The target was a bacterial carbamoyl-phosphate synthase (glutamine-hydrolyzing).

Target sequence: MTATNGPGDPEPCDYAITAIREILARRVPIFGICLGHQLLALASGARTMKMKFGHHGANHPVKDLQTGQVLITSQNHGFAVDADTLPANLLATHVSLFDGSLQGLARSDLPAFSFQGHPEASPGPHDIAYLFDRFVKMMQDEKAKHAQTH

Starting nanobody, numbered sequentially along the chain: QLQLVETGGGLVKPGGSLRLSCVVSGFTFSNYVDAWVRQAPGKELEWVSTIDPSDDFTYYEDSVRGRFTISTDNAKNTLYLQMSSLKPEDTAVYYCARYAIRAGGSRGGSGPWGQGTQVTVSS

The two are predicted to dock like this:
Amino acid sequence: MTATNGPGDPEPCDYAITAIREILARRVPIFGICLGHQLLALASGARTMKMKFGHHGANHPVKDLQTGQVLITSQNHGFAVDADTLPANLLATHVSLFDGSLQGLARSDLPAFSFQGHPEASPGPHDIAYLFDRFVKMMQDEKAKHAQTH
Amino acid sequence: QLQLVETGGGLVKPGGSLRLSCVVSGFTFSNYVDAWVRQAPGKELEWVSTIDPSDDFTYYEDSVRGRFTISTDNAKNTLYLQMSSLKPEDTAVYYCARYAIRAGGSRGGSGPWGQGTQVTVSS
């Protein structure tokens, strides 16, 4: 048995991975957060790898590759998506300024994206609020596509 | 093979200064980002500072901003961390890192990390 730290190894989550594949097949929009980021990657055909140290704590800097903006996140994970295993339709959107690790993904062919970091549980605005706005727009765009095909 | 050697640590009183150096050798890729991280006794690795020459910016963790300065000397392939106004909370082993940021991301999280250099801030 290859047990892991914290939230554990996402690859044995066969039931969740299968469910995400079914949702993707229906073109239902997905925004995967934390474990959901890793599960979306696995459902898309990428792999995960065990990290030597993991990411455990607040104040983790993440760069959005589309906007250049730096986000401060809270993280607690011992596995990461292996960037060398990304299929052509799974694009990196965020990377860590701590160690260069992959921190966000988007499907180029389906309405799905993900983010590894977790919103800070603080009273102020969260750095990742714009990602929720991005998801709302994705849902609206998919709804418009269904209206056009009817 | 990428190798990193940290030096410049030591014992210093609160309010003091130190300059850490990280000599990089064996480097094989052209686009890289350099970082300093630290680990206090019994704690996880913490990010301190990052320098990214591609966007001409330096980044600092909030508790060190205004006290620490990250810089590089490309001729010597050396990364620096100038630390001032040191506090007991800065006591840690300091490590440097170099990694690539590419369109597909990097594996990250696996190193390489050097041996580190001990900084002790104590009266």

Every structure and binding outcome here was computed, and none was measured.

In trial 1, Y99R with R107S seemed to diminish predicted affinity greatly. In the binder's CDR3, Y99 had rested against the target loop from L97 to G100 and hydrogen-bonded to its backbone, while R107 had touched target M49 and formed salt bridges with D82 and D84. The variant had no reliable placement. Losing either the ring or the charge pairing could have been responsible.

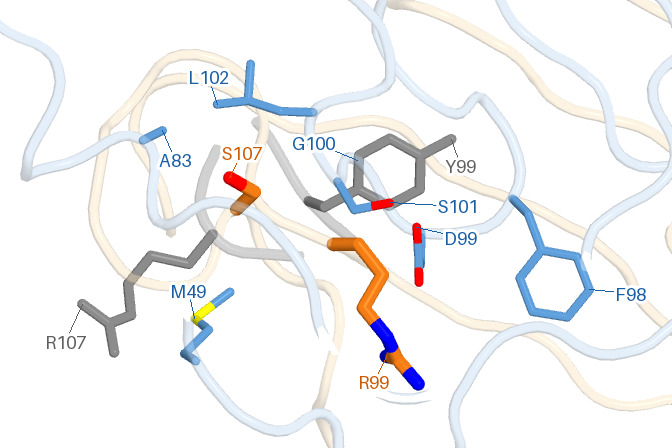
Y99R and R107S near target M49, F98 and D99, with old side chains gray, new ones orange and target residues blue. Only one of the repeated predictions is pictured each time, with dashes for its possible hydrogen bonds; the text counts only contacts that most of the models share.

Trial 2 set the P53D and D56N variant against the parent, the best design so far, and found their modelled binding about the same. Neither CDR2 position touched the target consistently, before or after. A salt bridge from binder D55 to target K63 disappeared, suggesting that it mattered little. The starting design remained the parent.

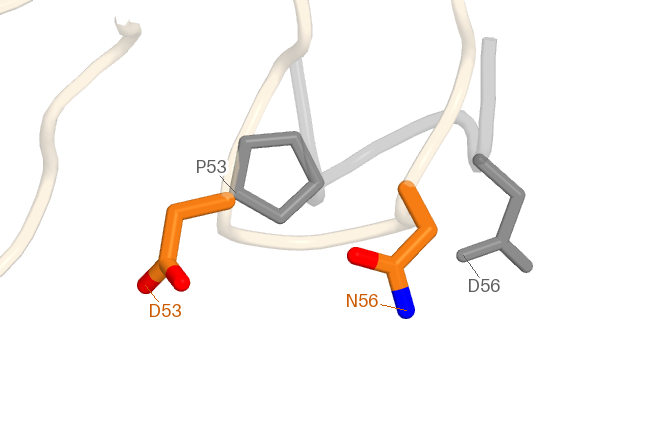
P53D and D56N, with no target residue near enough to draw.

In trial 3, G105S hindered predicted binding and was discarded. The CDR3 glycine had grazed target A83, A92 and V95, whereas serine grazed only A83. Binder S106 lost its hydrogen bond to the backbone of target G100, and framework E44 and W113 left target H56 and F98, respectively, suggesting a wider shift in the fit.

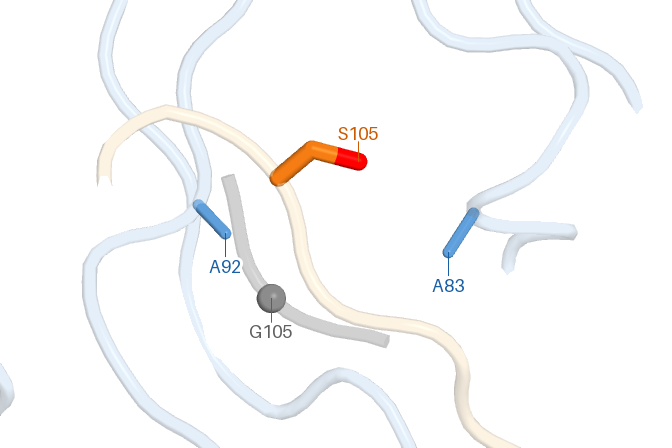
G105S near target A83 and A92, with the old binder overlaid on the new pose.

Trial 4 combined Y99F, G104P and G105S, and the predicted outcome was a gain of affinity. Phenylalanine gave up tyrosine's hydrogen bond but still covered target L97 to G100. Proline settled against the nonpolar target residues A92, V95 and L102, where glycine had made only glancing contact, and binder S105 formed a main-chain hydrogen bond with target G100. Added packing and a stiffer loop may have outweighed the lost salt bridge between binder R107 and target D84. All three replacements entered the parent, including the serine that had been unfavorable alone.

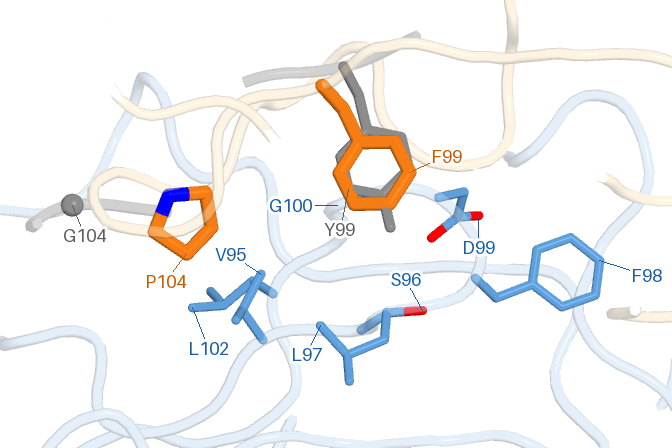
Y99F and G104P beside target V95 to G100 and L102.

In trial 5, F99S with S106H likely made a far looser binder, according to the prediction. The parent's F99 had covered the target's L97 loop, and its S106 had lain against target M49 and D82. No dependable complex emerged, perhaps because serine left a gap or histidine crowded its neighbors.

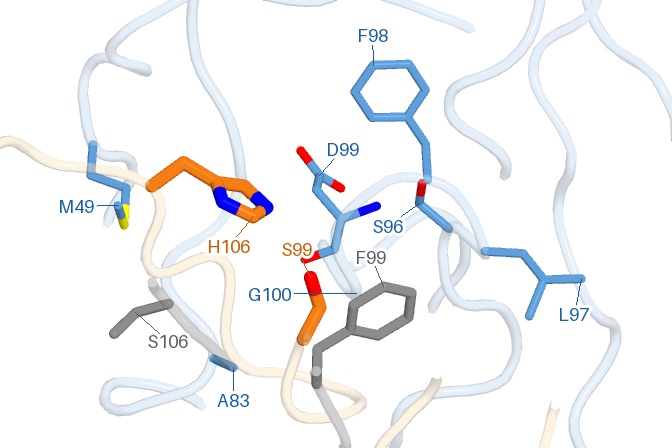
F99S and S106H near target M49, A83 and S96 to G100.

With S110T in trial 6, modelled engagement with the target remained about steady. Both side chains merely brushed target K52, so the extra methyl group on CDR3 apparently had little to offer. The parent kept its serine.

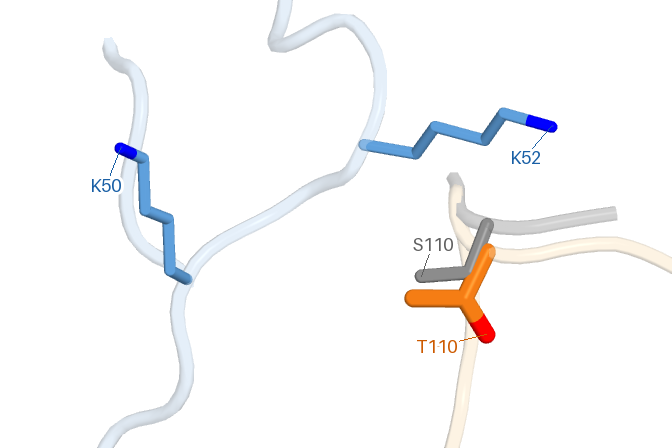
S110T beside target K50 and K52.

In trial 7, A35K, S106T and S110E seemed to diminish computed affinity sharply. Binder A35, in CDR1, had sat at the edge of target L97 and F98, S106 against target M49 and D82, and S110 near target K52. The variant could not be placed with confidence. A long, charged lysine beside a hydrophobic patch was a plausible cause, though it was never tested alone.

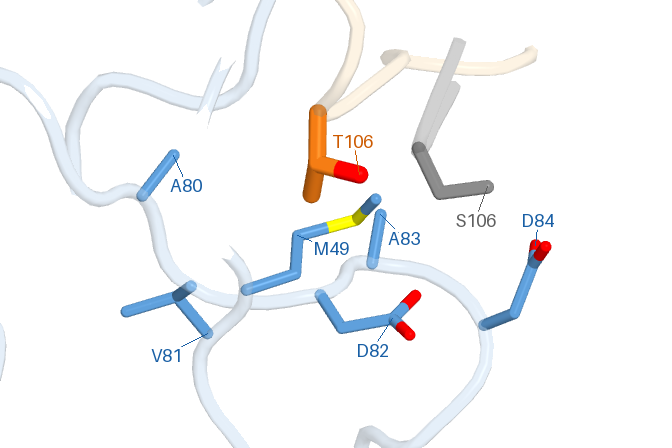
S106T near target M49 and A80 to D84.

Trial 8 compared the T50I and G109K variant with the parent and found its predicted binding far inferior. T50, in CDR2, had both touched target L97 and hydrogen-bonded to its backbone, while the backbone of binder G109 had bonded to target D99. Isoleucine removed a hydroxyl and lysine added bulk and charge, but without a trustworthy pose their effects remained unclear.

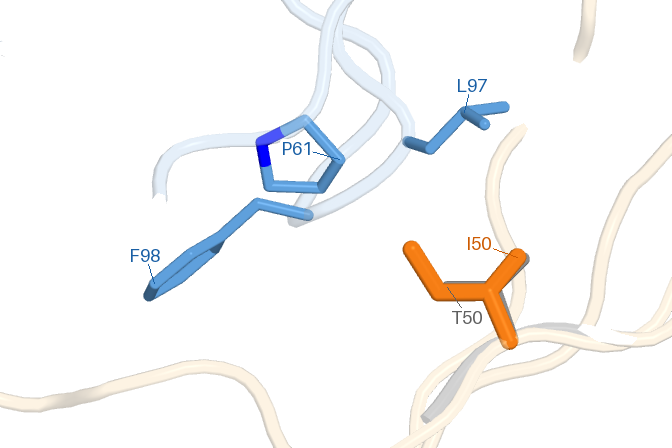
T50I near target P61, L97 and F98, with the variant overlaid on the parent's pose.

In trial 9, S105D was roughly binding-neutral in the prediction and was not kept. The main-chain bond to target G100 vanished, binder P104 left its nonpolar patch, and binder R102 approached the likewise positive target K63. The contacts did not explain why these changes cost so little.

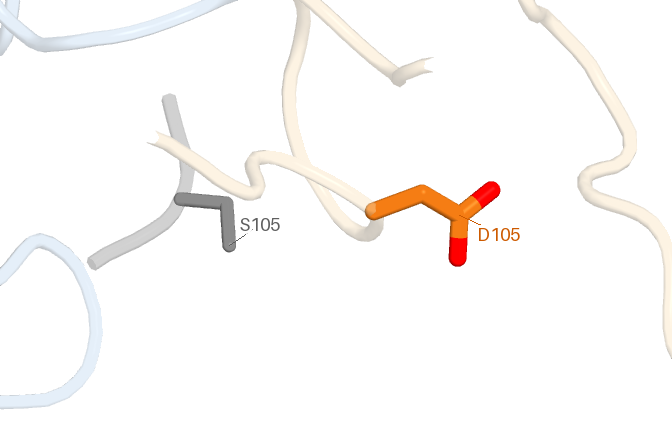
S105D, with the old binder overlaid on the new pose and no target residue close enough to draw.

Trial 10 brought together T50F, G108K and G109I, and the predicted outcome was a large loss of affinity. Binder T50 had bonded to target L97, G108 had skimmed target D99 and S101, and G109 had bonded to that same aspartate. No convincing pose remained. The larger side chains may have overfilled the interface, but none could be singled out.

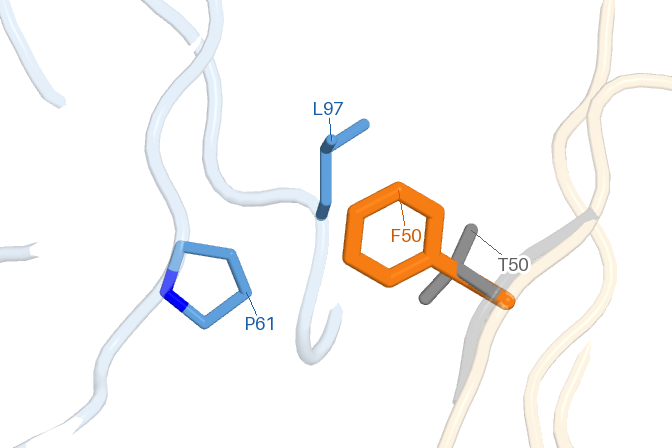
T50F near target P61 and L97, with the variant overlaid on the parent's pose.

In trial 11, P104M was predicted to make a looser binder. Proline had nestled against target A92, V95 and L102, whereas methionine only grazed A83 and D84, and binder S106 lost its contact with target D82. Since trial 9 had shed the same proline packing harmlessly, the ring's restraint on the CDR3 backbone may also have mattered.

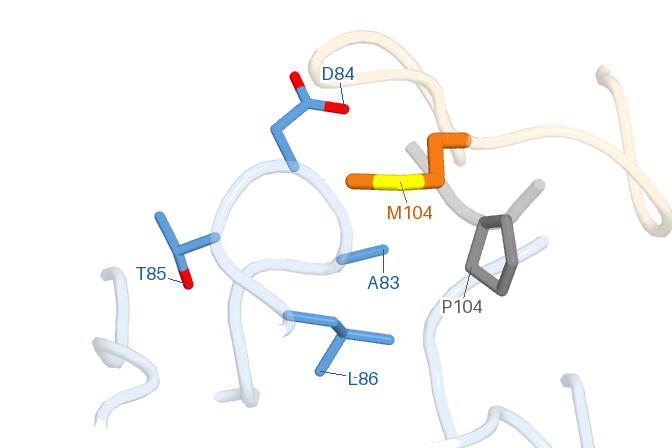
P104M near target A83 to L86, with the old binder overlaid on the new pose.

With F99R in trial 12, computed engagement faded severely. The phenyl ring had lain across target L97 to G100, and the arginine variant found no reliable pose. Even with target D99 nearby, a flexible, positive side chain apparently could not stand in for the ring, which could also account for trial 1.

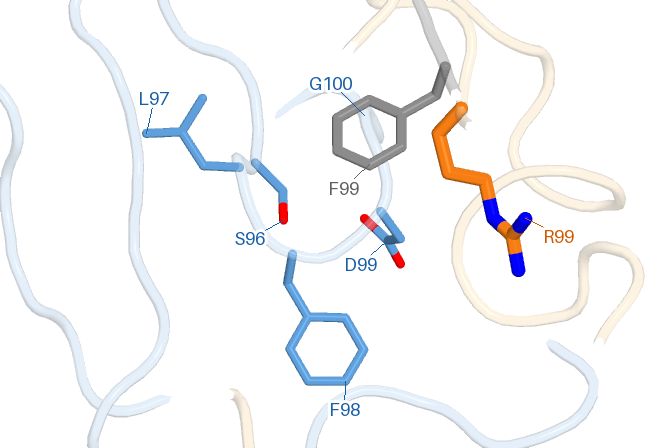
F99R beside target S96 to G100.

In trial 13, F99V seemed to diminish predicted affinity greatly. Valine kept the position nonpolar, yet the complex again became uncertain. Its short, branched side chain probably could not span the target loop as tyrosine and phenylalanine had.

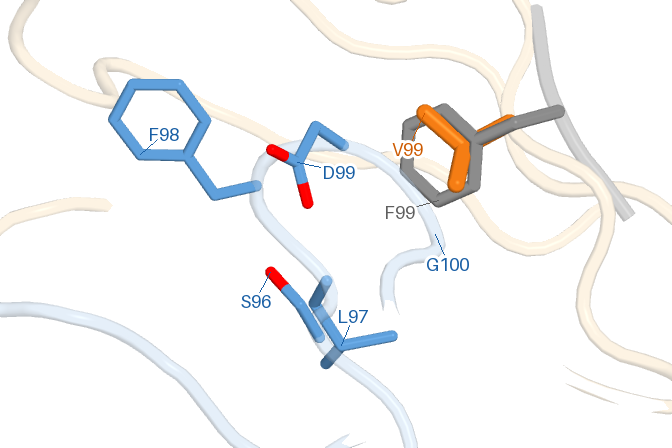
F99V beside target S96 to G100, with the variant overlaid on the parent's pose.

Trial 14 set G109L against the parent and found its modelled binding superior. Glycine's backbone bond to target D99 gave way to leucine packing against target M49, M51, A80 and S101. Covering this largely nonpolar surface, with its pliable methionines, probably supplied the gain. Binder P112 also met target F53, and binder S106 traded packing against target D82 for a hydrogen bond to the A83 backbone. This variant became the parent.

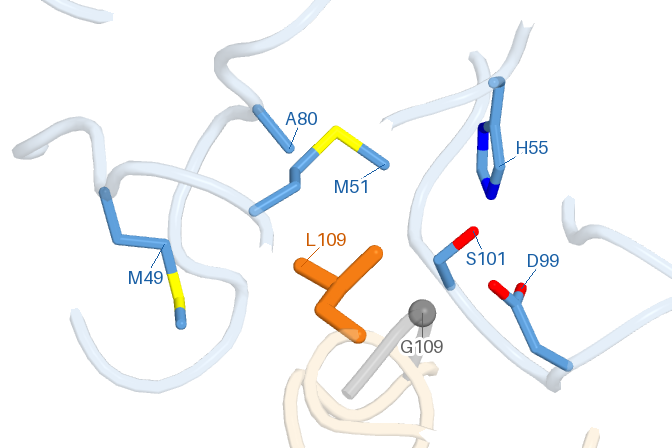
G109L among target M49, M51, A80 and S101.

In trial 15, T50M hindered predicted binding. Methionine touched target L97 and F98 but lacked threonine's hydrogen bond to the L97 backbone. Although new packing appeared elsewhere, framework V37, E44 and W47 parted from target F98, H56 and P61, respectively. A small hydroxyl-bearing residue seemed to seat the binder better, consistent with trials 8 and 10.

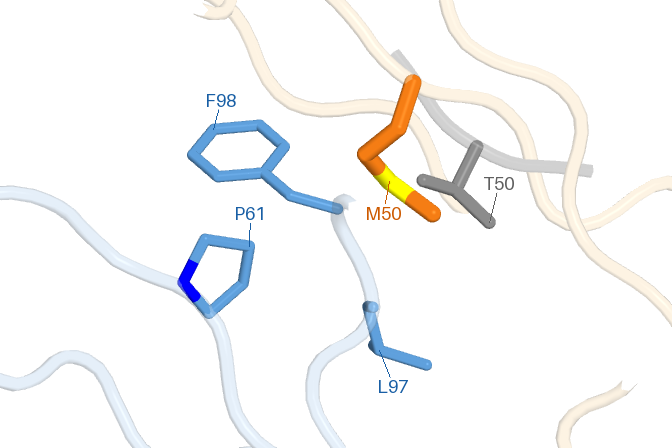
T50M near target P61, L97 and F98.

Trial 16 paired S105G with L109G, and the predicted outcome was a loss of affinity. Binder position 109 withdrew from the target's methionines, position 105 lost its light contacts, and P104 left target A92, V95 and L102. Removing the leucine probably contributed, given trial 14, and the glycines may also have slackened the loop.

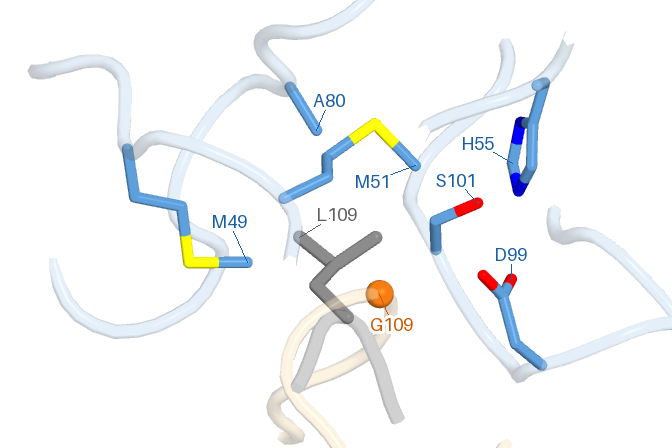
L109G near target M49, M51, D99 and S101.

In trial 17, A97W with I101P was predicted to make a tighter binder. Alanine had made no lasting contact, whereas tryptophan reached from CDR3 to target D99, lying against it and hydrogen-bonding to its backbone. Proline gave up isoleucine's packing against target V95 but may have shaped the loop, as binder P104 gained contact with target L65. Binder F99 lost contact with target F98. Both replacements were kept, with their separate contributions unknown.

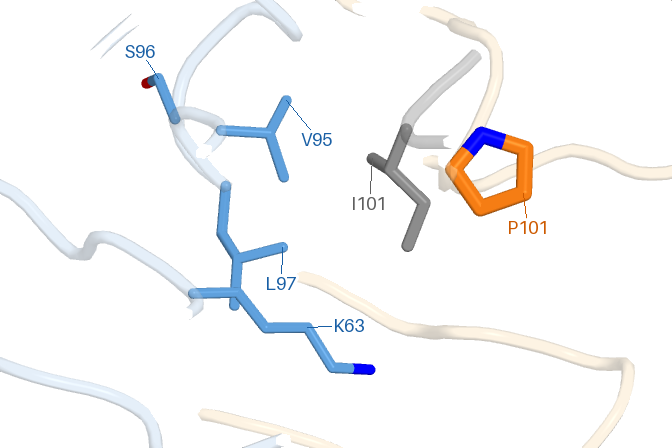
I101P near target K63 and V95 to L97.

The best design carried A97W, Y99F, I101P, G104P, G105S and G109L. Its interface was modelled with confidence, and its predicted binding was far better than that of the starting nanobody.

Final sequence: QLQLVETGGGLVKPGGSLRLSCVVSGFTFSNYVDAWVRQAPGKELEWVSTIDPSDDFTYYEDSVRGRFTISTDNAKNTLYLQMSSLKPEDTAVYYCWRFAPRAPSSRGLSGPWGQGTQVTVSS

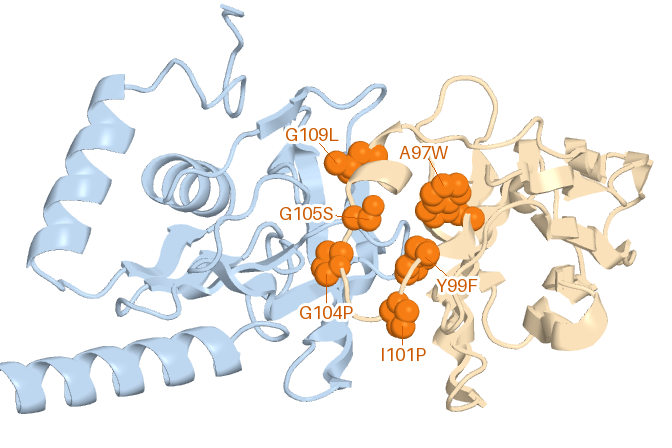
The final complex, with the target pale blue, the binder pale orange and side chains that differ from the start as orange spheres.

Overall, the predictions favored a binder that surrounded the target's L97 to G100 loop, using an aromatic ring at binder position 99, a small hydrogen-bonding threonine at 50, and support from V37, W47 and Y59. They also favored leucine at 109 against target M49 and M51, and proline at 104 against target A92, V95 and L102. Tryptophan at 97 and proline at 101 were favored as a pair, while serines at 105 and 106 supplied hydrogen bonds, the value of the former depending on its neighbors. Binder positions 53, 56 and 110 tolerated the replacements tried. The changes to avoid were a small or charged residue at 99, methionine at 50 or 104, and, less certainly, combinations that placed lysine at 35, 108 or 109.